Nanobody replacements at a helical site on a bacterial DUF4168 protein

A methionine flanked by glutamates lies in the middle of a helical surface on the target, a bacterial DUF4168 domain-containing protein. The binder facing it is a nanobody (VHH). All structures and binding effects described here are computed predictions, not experimental results.

Target sequence: MNILKRVKALILSLIICSTAVMAQNMPMQQIAPADSVSDSELEQFVIIAQELQGIRMELDSMVVAKLEEEGMSTARFQEIMQSKQNPEGEEIELTTKEEETVANMQSFLQQASMSAQKQQMQSIQDSEMSAQRFQSIAQAMQSNKDLAMRMQTMAMEMESK

Starting nanobody: QVQLVESGGGSVQAGGSLRLSCAASGYTYSIRSVAWFRQAPGKGDERVAVIFKSFNSENYADSVKGRFTISQDNAKNTVYLQMNSLKPEDTALYYCASYSAGGGRLTISNWGQGTQVTVSS

The predicted pose of the binder on its target:
């Protein structure tokens, strides 16, 4: 597995936790019927989803840049974080410098992830689609393969232009 | 296509200041991060500064920290590098590039042609 993909997975986990917090604070969401989603509405959904992905990818870039500044490889950081998340795994010893770097990175990730969540929510709020409708369509894609394929096809066509 | 054009280079005496501009045109909404690099004679490329536009966050190389400031003007699609307290070792070709970590990897896309900075003692 690519070391950068491991760092990306950690960042995605923080973003997923942020979306779960949003779901906890919202009324019960209904799953949009697949046949209720027009091509025009799906196009708006794709625009929003691409913007959310762009914010996530920029967050990944910031994490890598911060690790370089701290003088720690992404491989070493991932190893340390995996050890902390799995208490049944082998413990690893950290130098004093590494302990300081890990603390700095954890504080940085918390602040950056909160900022990313705020920007992602703002992107949805600034769009023509309500947050409730966006979430209902996103949930429908998790259970409806044909709708997800329609979205993927539309995204590919929009990117090719 | 995105095009990046650098300007603002020139010759200054040590201790002087310059402000470089990186103007973007074309399909600019895809640019989320912009980095400044420099290439001095006989040395490899050095990333001196990067701005993460969505987060209004900056990162600097140790060699320029405290002397250089990266900033943005989104209305003009322009990123600036303010260079203060210039030293002869800052002499280099400076160029900007759009910068992304697609799939968790840092990649450089869209490169400018560069602007020369020469600092005399």
């Amino acid at each position: 597995m690519n070391i950068l993909k491991r760092v990306k997975a950690l960042i995605l986990s923080l973003i997923i936790c942020s979306t779960a917090v949003m779901a906890q604070n919202m009324p019960m969401q209904q799953i949009a019927p697949a046949d209720s989603v027009s091509d025009s509405e799906l196009e708006q959904f794709v625009i929003i989803a691409q913007e959310l992905q762009g914010i996530r990818m920029e967050l990944d870039s910031m994490v890598v840049a911060k690790l370089e500044e701290e003088g720690m490889s992404t491989a070493r950081f991932q190893e340390i974080m995996q050890s902390k998340q799995n208490p049944e795994g082998e413990e690893i010893e950290l130098t004093t410098k590494e302990e300081e770097t890990v603390a700095n990175m954890q504080s940085f990730l918390q602040q950056a992830s909160m900022s990313a969540q705020k920007q992602q929510m703002q992107s949805i709020q600034d769009s023509e689609m309500s947050a409730q409708r966006f979430q209902s369509i996103a949930q429908a894609m998790q259970s409806n393969k044909d709708l997800a394929m329609r979205m993927q096809t539309m995204a590919m066509e929009m990117e090719s232009k | 296509q995105v095009q990046l054009v650098e300007s603002g280079g020139g010759s200054v005496q040590a201790g002087g200041s310059l402000r470089l501009s990186c103007a973007a045109s074309g399909y600019t909404y895809s640019i989320r991060s912009v980095a400044w690099f420099r290439q001095a004679p006989g040395k490899g490329d050095e990333r001196v500064a990067v701005i993460f536009k969505s987060f209004n966050s900056e990162n600097y190389a140790d060699s320029v920290k405290g002397r250089f400031t990266i900033s943005q003007d989104n209305a003009k699609n322009t990123v600036y590098l303010q260079m203060n307290s210039l030293k002869p070792e800052d002499t280099a070709l400076y160029y900007c590039a759009s910068y992304s970590a697609g799939g968790g990897r840092l990649t450089i896309s869209n490169w400018g042609q560069g602007t020369q900075v020469t600092v005399s003692s």

Numbering is sequential along each chain and follows no antibody scheme. The nanobody's CDR2 loop lays Phe52 and Phe55 against that methionine, target Met62, while its Lys53 and Ser54 hydrogen-bond to target Glu58. Its framework residues Arg47 and Lys65 form salt bridges with target Glu68 and Glu69, respectively. Every replacement is in the nanobody, and each design is built from and compared with the current lead, initially this starting sequence.

Design 1 is p.Phe52Trp + p.Phe55Asn + p.Gly103Gln. Both phenylalanines rest on target Glu58 and Met62, while Gly103 in CDR3 has no steady partner. The combination is predicted to diminish binding greatly, and the nanobody cannot be placed reliably. Lost nonpolar contact at position 55 is a plausible cause, though the replacements are not separated.

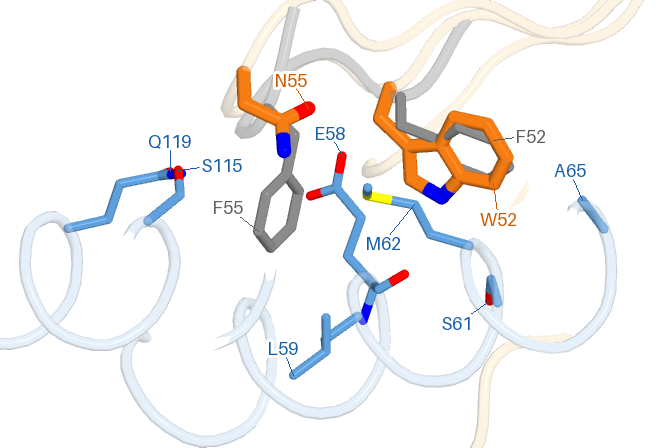
Replacements p.Phe55Asn + p.Phe52Trp are overlaid on the earlier pose near target Glu58 and Met62, with old side chains gray, new ones orange and target residues blue. Each close-up shows one of several predicted models, with close polar atoms joined by dashes; a bond that most other predictions lack is treated as absent in the text.

Design 2 combines p.Arg32Gly + p.Ser57Asn + p.Arg105Gly. Arg32 in CDR1 lies against target Gly54, Ser57 in CDR2 grazes target Met62, and Arg105 in CDR3 makes no lasting contact. Predicted binding diminishes sharply, with no dependable pose. Removing the long arginine may uncover the surface around target Gly54.

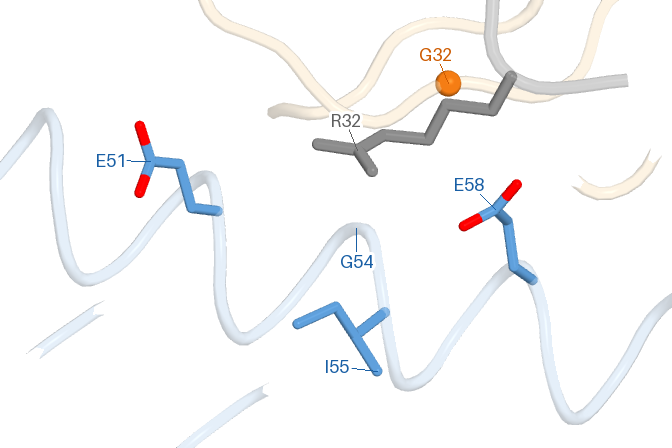
Replacement p.Arg32Gly is shown with target Glu51, Gly54, Ile55 and Glu58.

Design 3, p.Arg32Asn + p.Ser100His + p.Arg105Trp, changes the arginine over target Gly54 and two CDR3 residues without steady contacts. It is predicted to diminish binding severely. No clear pose emerges, so either the shorter reach at 32 or the new rings in CDR3 could be responsible.

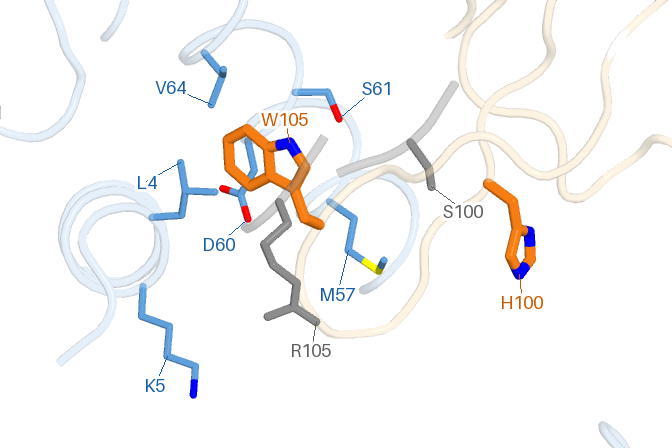
Replacements p.Arg105Trp + p.Ser100His are overlaid on the earlier pose near target Met57, Asp60 and Ser61.

Design 4 carries p.Phe55Met + p.Ser57Gly + p.Leu106Ile. Phe55 sits among target Glu58, Leu59, Met62, Ser115 and Ala116, whereas Ser57 and CDR3's Leu106 only brush target Met62 and Ser61, respectively. Modelled binding is greatly diminished and the placement is uncertain. Methionine is nonpolar, but its flexible chain may substitute poorly for a flat ring.

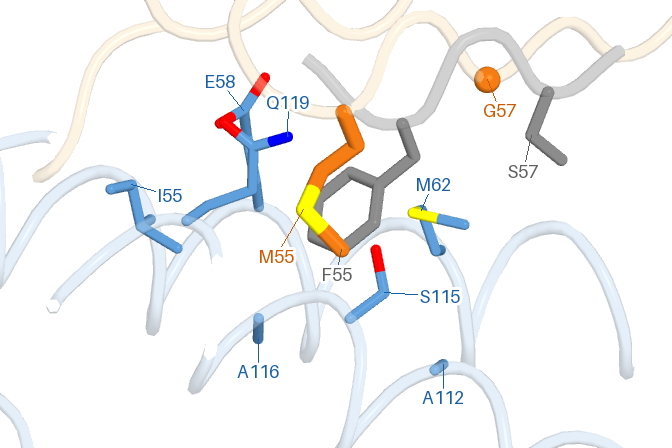
Replacements p.Phe55Met + p.Ser57Gly appear beside target Glu58, Met62, Ser115 and Ala116.

Design 5 is p.Arg32Asn + p.Phe52Thr + p.Gly104Trp. Arg32 covers target Gly54, Phe52 spans target Glu58, Ser61, Met62 and Ala65, and Gly104 in CDR3 has no regular partner. Together they are predicted to diminish binding heavily, leaving no trustworthy pose. Among other possible causes, threonine may be too small to cover that stretch of helix.

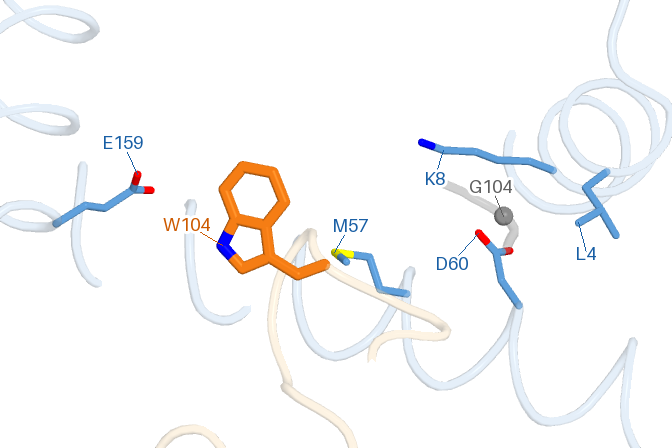
Replacement p.Gly104Trp is overlaid on the earlier pose near target Met57, Asp60 and Glu159.

In design 6, p.Lys53Arg + p.Phe55Met + p.Leu106Pro alters the lysine with a backbone hydrogen bond to target Glu58, the ring on target Met62 and the leucine near target Ser61. Binding is expected to diminish steeply, and the pose is unresolved. Arginine could in principle keep a backbone bond, so the missing ring or a proline-constrained CDR3 seems the likelier cause.

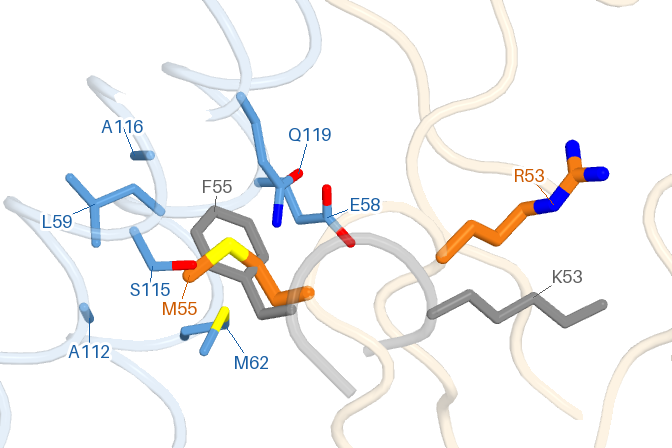
Replacements p.Phe55Met + p.Lys53Arg are shown with target Glu58, Leu59, Met62 and Gln119.

Design 7, p.Phe52Ile + p.Phe55Trp + p.Ser100Thr, changes both rings on target Met62 and a serine with no steady contact. It is predicted to diminish binding by a wide margin, and no reliable complex results. Tryptophan may be too large at 55, or branched isoleucine may fit poorly at 52.

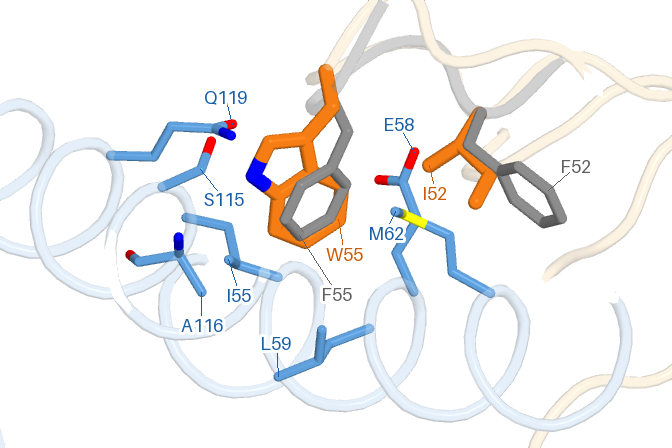
Replacements p.Phe55Trp + p.Phe52Ile are overlaid on the earlier pose near target Glu58, Met62 and Ser115.

Design 8 makes p.Phe55Val alone, where the ring reaches from target Leu59 and Met62 across to Ser115 and Ala116. This is enough to diminish predicted binding greatly and leave the pose undefined. Since valine is also nonpolar, the position probably depends on size and shape as well as hydrophobicity.

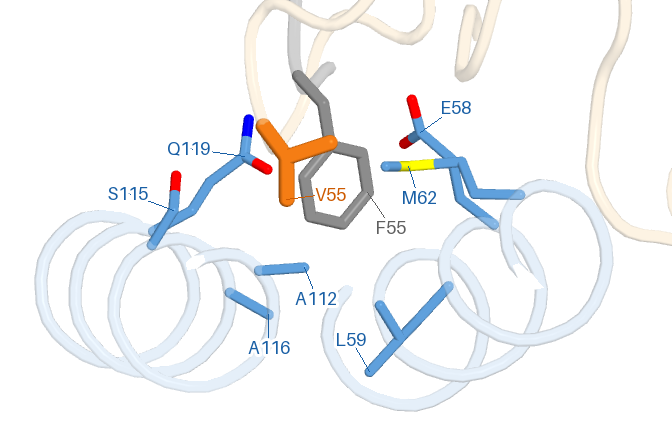
Replacement p.Phe55Val is shown among target Leu59, Met62, Ser115 and Ala116.

Design 9 is p.Leu106Gln, at a CDR3 residue that only skims target Ser61. It is predicted to diminish binding, though less drastically than the preceding designs, and its placement is uncertain. So light a contact does not explain the loss.

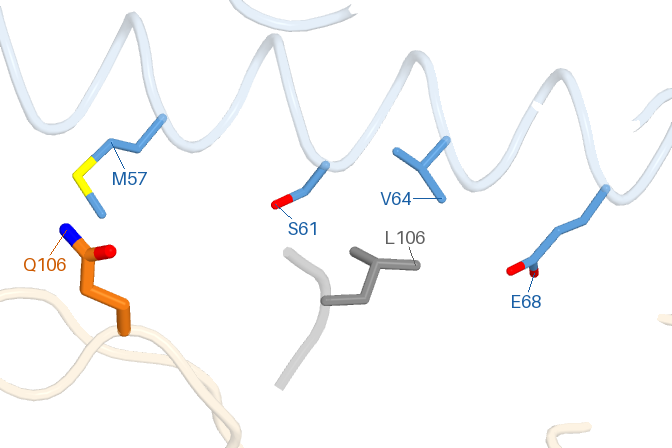
Replacement p.Leu106Gln is overlaid on the earlier pose near target Met57, Ser61 and Val64.

Design 10 is p.Ser57Tyr, at a CDR2 residue that just reaches target Met62. The replacement is predicted to boost binding, and this design becomes the current lead. Tyr57 lies against target Met62, Lys66 and Phe108 and hydrogen-bonds to target Glu69. The pose shifts, and nanobody Lys65 loses its salt bridge to that glutamate. Tyrosine probably suits the spot because its ring covers nonpolar surface beyond serine's reach while still offering a hydroxyl to the acidic edge.

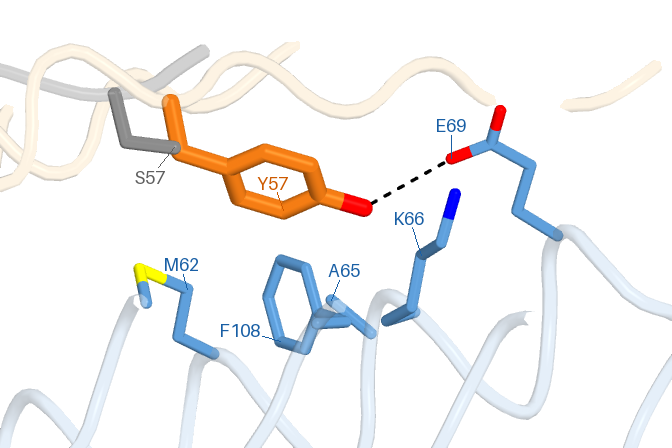
Replacement p.Ser57Tyr is shown with target Met62, Lys66, Glu69 and Phe108.

Design 11 makes p.Asn59Thr in CDR2. In the current lead, Asn59 rests on target Ala65 and hydrogen-bonds to its backbone. Predicted binding is essentially unchanged. The pose moves and Thr59 only grazes target Ala65 and Glu69, suggesting that the asparagine's bond is dispensable. The replacement is not carried forward.

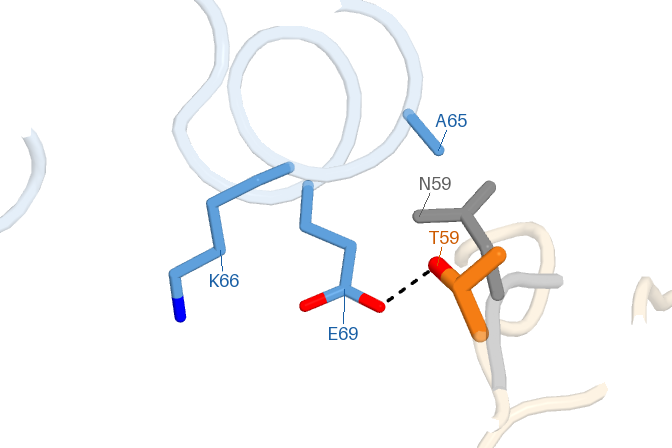
Replacement p.Asn59Thr appears beside target Ala65, Lys66 and Glu69.

Design 12 combines p.Arg32Ser + p.Tyr99Ile + p.Gly104Ile. Arg32 now lies along target Gly54, Ile55 and Glu58, forming a salt bridge with the glutamate. In CDR3, Tyr99 brushes target Met57, and Gly104 brushes target Gln50, Met158 and Glu159. The set is predicted to diminish binding. In a shifted pose, Ser32 still touches target Glu58, Ile99 skims target Ser61, and Ile104 meets target Thr74 with a backbone hydrogen bond. Nanobody Lys65 regains its salt bridge, while Asn59 leaves target Ala65. Losing the arginine's charge and reach may outweigh the gains.

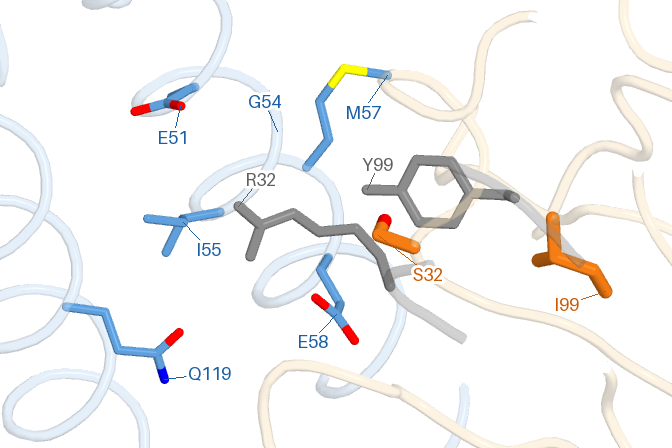
Replacements p.Arg32Ser + p.Tyr99Ile are shown with target Gly54, Ile55, Met57 and Glu58.

Design 13, p.Phe55Gln, changes the ring still seated among target Leu59, Met62 and Ala116. Computed binding diminishes sharply, with no settled pose. A polar amide seems ill suited to this largely nonpolar hollow, even with nanobody Tyr57 present.

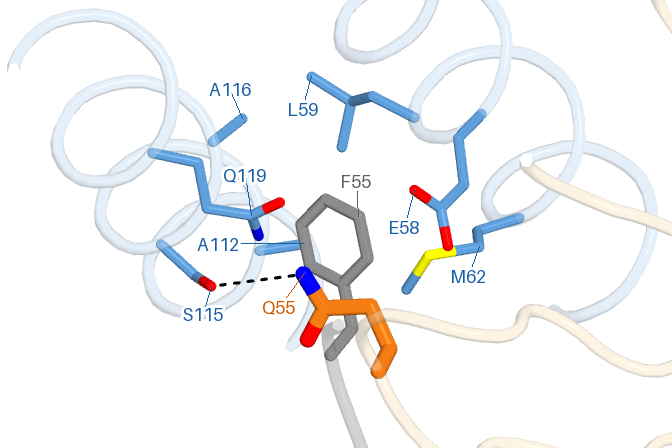
Replacement p.Phe55Gln is shown among target Leu59, Met62, Ser115 and Ala116.

Design 14 is p.Phe55Asn + p.Tyr57Lys + p.Asn59Thr. The two rings share target Met62, and Asn59 bonds to the backbone of target Ala65. These replacements are predicted to diminish binding greatly, and the nanobody has no reliable placement. Because p.Asn59Thr is neutral alone, losing one or both rings is the likelier cause.

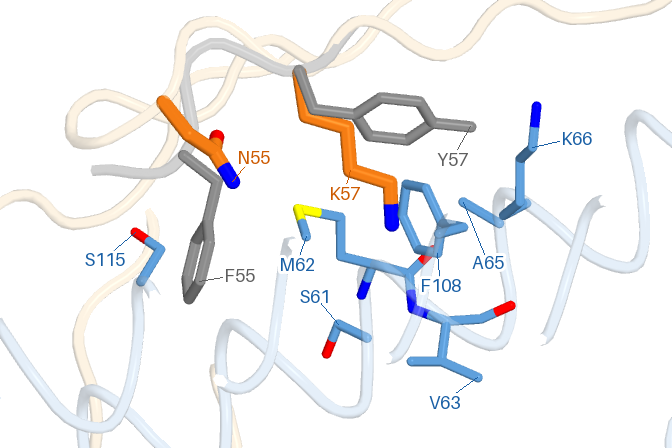
Replacements p.Tyr57Lys + p.Phe55Asn are overlaid on the earlier pose near target Met62, Lys66 and Phe108.

Design 15 carries p.Arg32Asn + p.Tyr57Phe + p.Leu106Trp. Arg32 pairs with target Glu58, Tyr57 hydrogen-bonds to target Glu69, and Leu106 now rests on target Met57. Binding is expected to diminish severely, and no clear pose is found. The lost charge, the missing hydroxyl and the added bulk could each contribute.

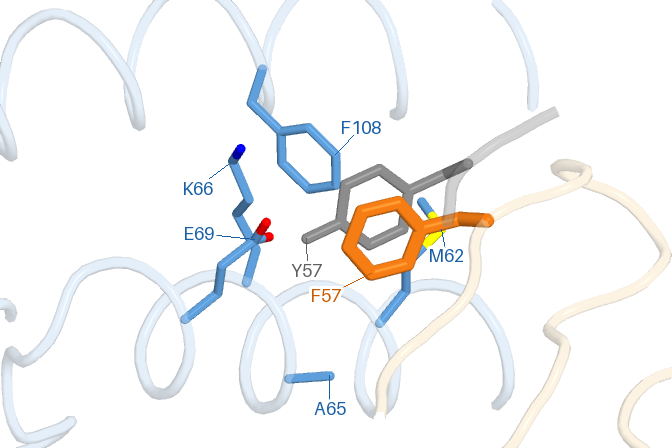
Replacement p.Tyr57Phe appears beside target Met62, Lys66, Glu69 and Phe108.

Design 16 makes p.Gly104Gln, where glycine lightly touches target Gln50, Met158 and Glu159. Modelled binding holds about level, and the current lead stays. Gln104 settles against target Leu10, a contact outside the main site that apparently adds little.

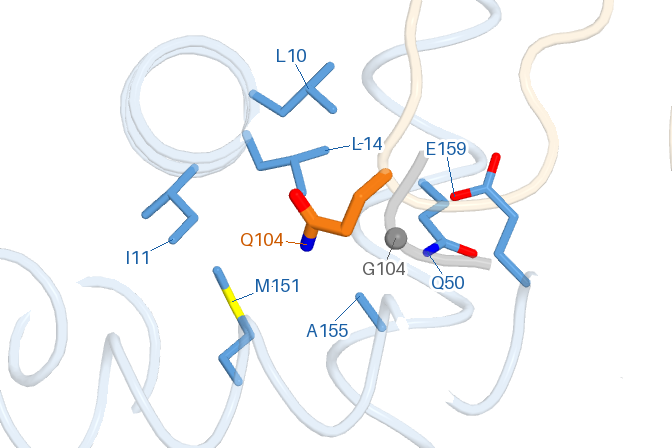
Replacement p.Gly104Gln is shown near target Leu10, Gln50 and Glu159, with the earlier nanobody overlaid on the new pose.

Design 17 is p.Phe52Trp + p.Ser54His + p.Thr107Arg. Phe52 covers target Glu58, Ser61, Met62 and Ala65, Ser54 hydrogen-bonds to target Glu58 and Gln119, and Thr107 in CDR3 has no steady partner. The combination is predicted to boost binding and becomes the current lead. Trp52 covers the same residues and adds a hydrogen bond to target Ser61, His54 keeps only the backbone bond to target Gln119, and Arg107 forms a salt bridge with target Glu159. Elsewhere, Phe55 trades target Leu59 for Gln119, Arg32 leaves target Gly54, Lys53 loses its bond to target Glu58, and Arg105 approaches the like-charged target Arg6. The new polar contacts may outweigh these costs, but no single replacement can be credited.

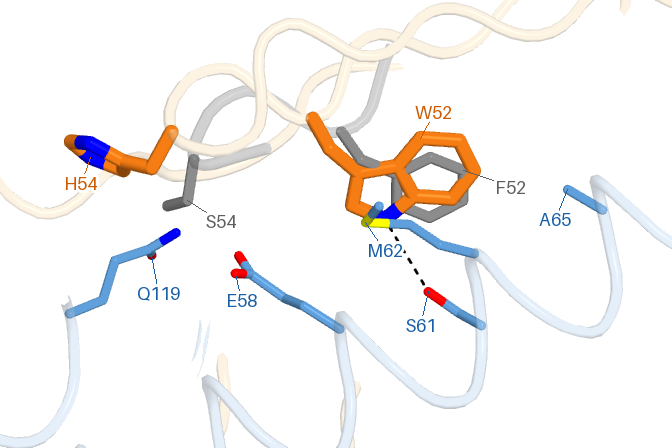
Replacements p.Phe52Trp + p.Ser54His are shown with target Glu58, Ser61, Met62 and Gln119.

Design 18 is p.Ser30Asn + p.Trp52Phe + p.Glu58Pro. Trp52 lies along the target helix and bonds to its Ser61, while Ser30 in CDR1 and the nanobody's own Glu58 in CDR2 have no lasting contacts. Predicted binding is boosted, making this the current lead. Phe52 covers the same surface without the hydrogen bond, and neither Asn30 nor Pro58 engages the target. Arg32 regains target Gly54 and adds a salt bridge to target Glu51, giving up a hydrogen bond to target Gln119. Lys53 bonds to target Glu58 again, and Arg105 moves away from target Arg6. Proline may stiffen CDR2 or help by removing a negative charge near an acidic surface, but its effect is not isolated.

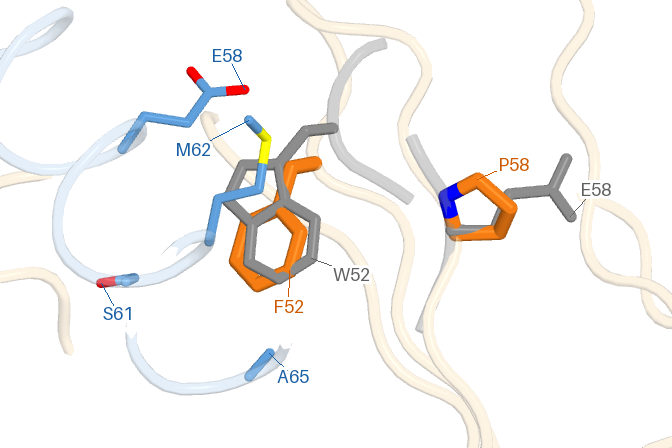
Replacements p.Trp52Phe + p.Glu58Pro are shown with target Glu58, Ser61, Met62 and Ala65.

Design 18 is the best overall, with a confidently modelled interface and predicted binding far above that of the starting nanobody. It carries p.Ser30Asn + p.Ser54His + p.Ser57Tyr + p.Glu58Pro + p.Thr107Arg.

Final nanobody: QVQLVESGGGSVQAGGSLRLSCAASGYTYNIRSVAWFRQAPGKGDERVAVIFKHFNYPNYADSVKGRFTISQDNAKNTVYLQMNSLKPEDTALYYCASYSAGGGRLRISNWGQGTQVTVSS

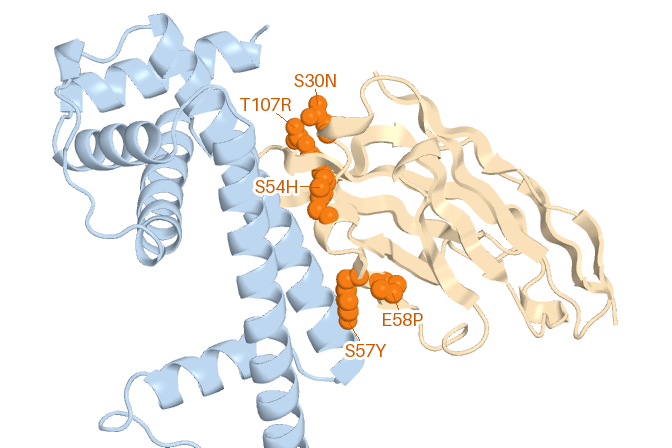
The whole final complex is shown with the target pale blue, the nanobody pale orange and the side chains that differ from the start as orange spheres.

The predictions favor a binder that surrounds target Met62 with aromatic side chains from CDR2. Position 55 prefers phenylalanine, since every design that replaces it loses heavily in predicted binding. Position 52 accommodates phenylalanine or, in a suitable combination, tryptophan. Tyrosine at 57, reaching target Phe108 and Glu69, gives the only predicted gain traced to a single replacement.

Around this core, the predictions favor positive charges and hydrogen-bond donors facing the target's glutamates. In the final model, nanobody Arg32 pairs with target Glu51 and Glu58, Lys53 and His54 hydrogen-bond to target Glu58, and Lys65 pairs with target Glu69. Leucine at 106, beside target Met57 and Ser61, is worth keeping, while positions 59 and 104 each tolerate the single replacement tried. The changes to avoid are smaller or polar side chains at 55, glutamine at 106 and, on the weaker evidence of combined replacements, shortening Arg32 or removing the ring at 52 or 57.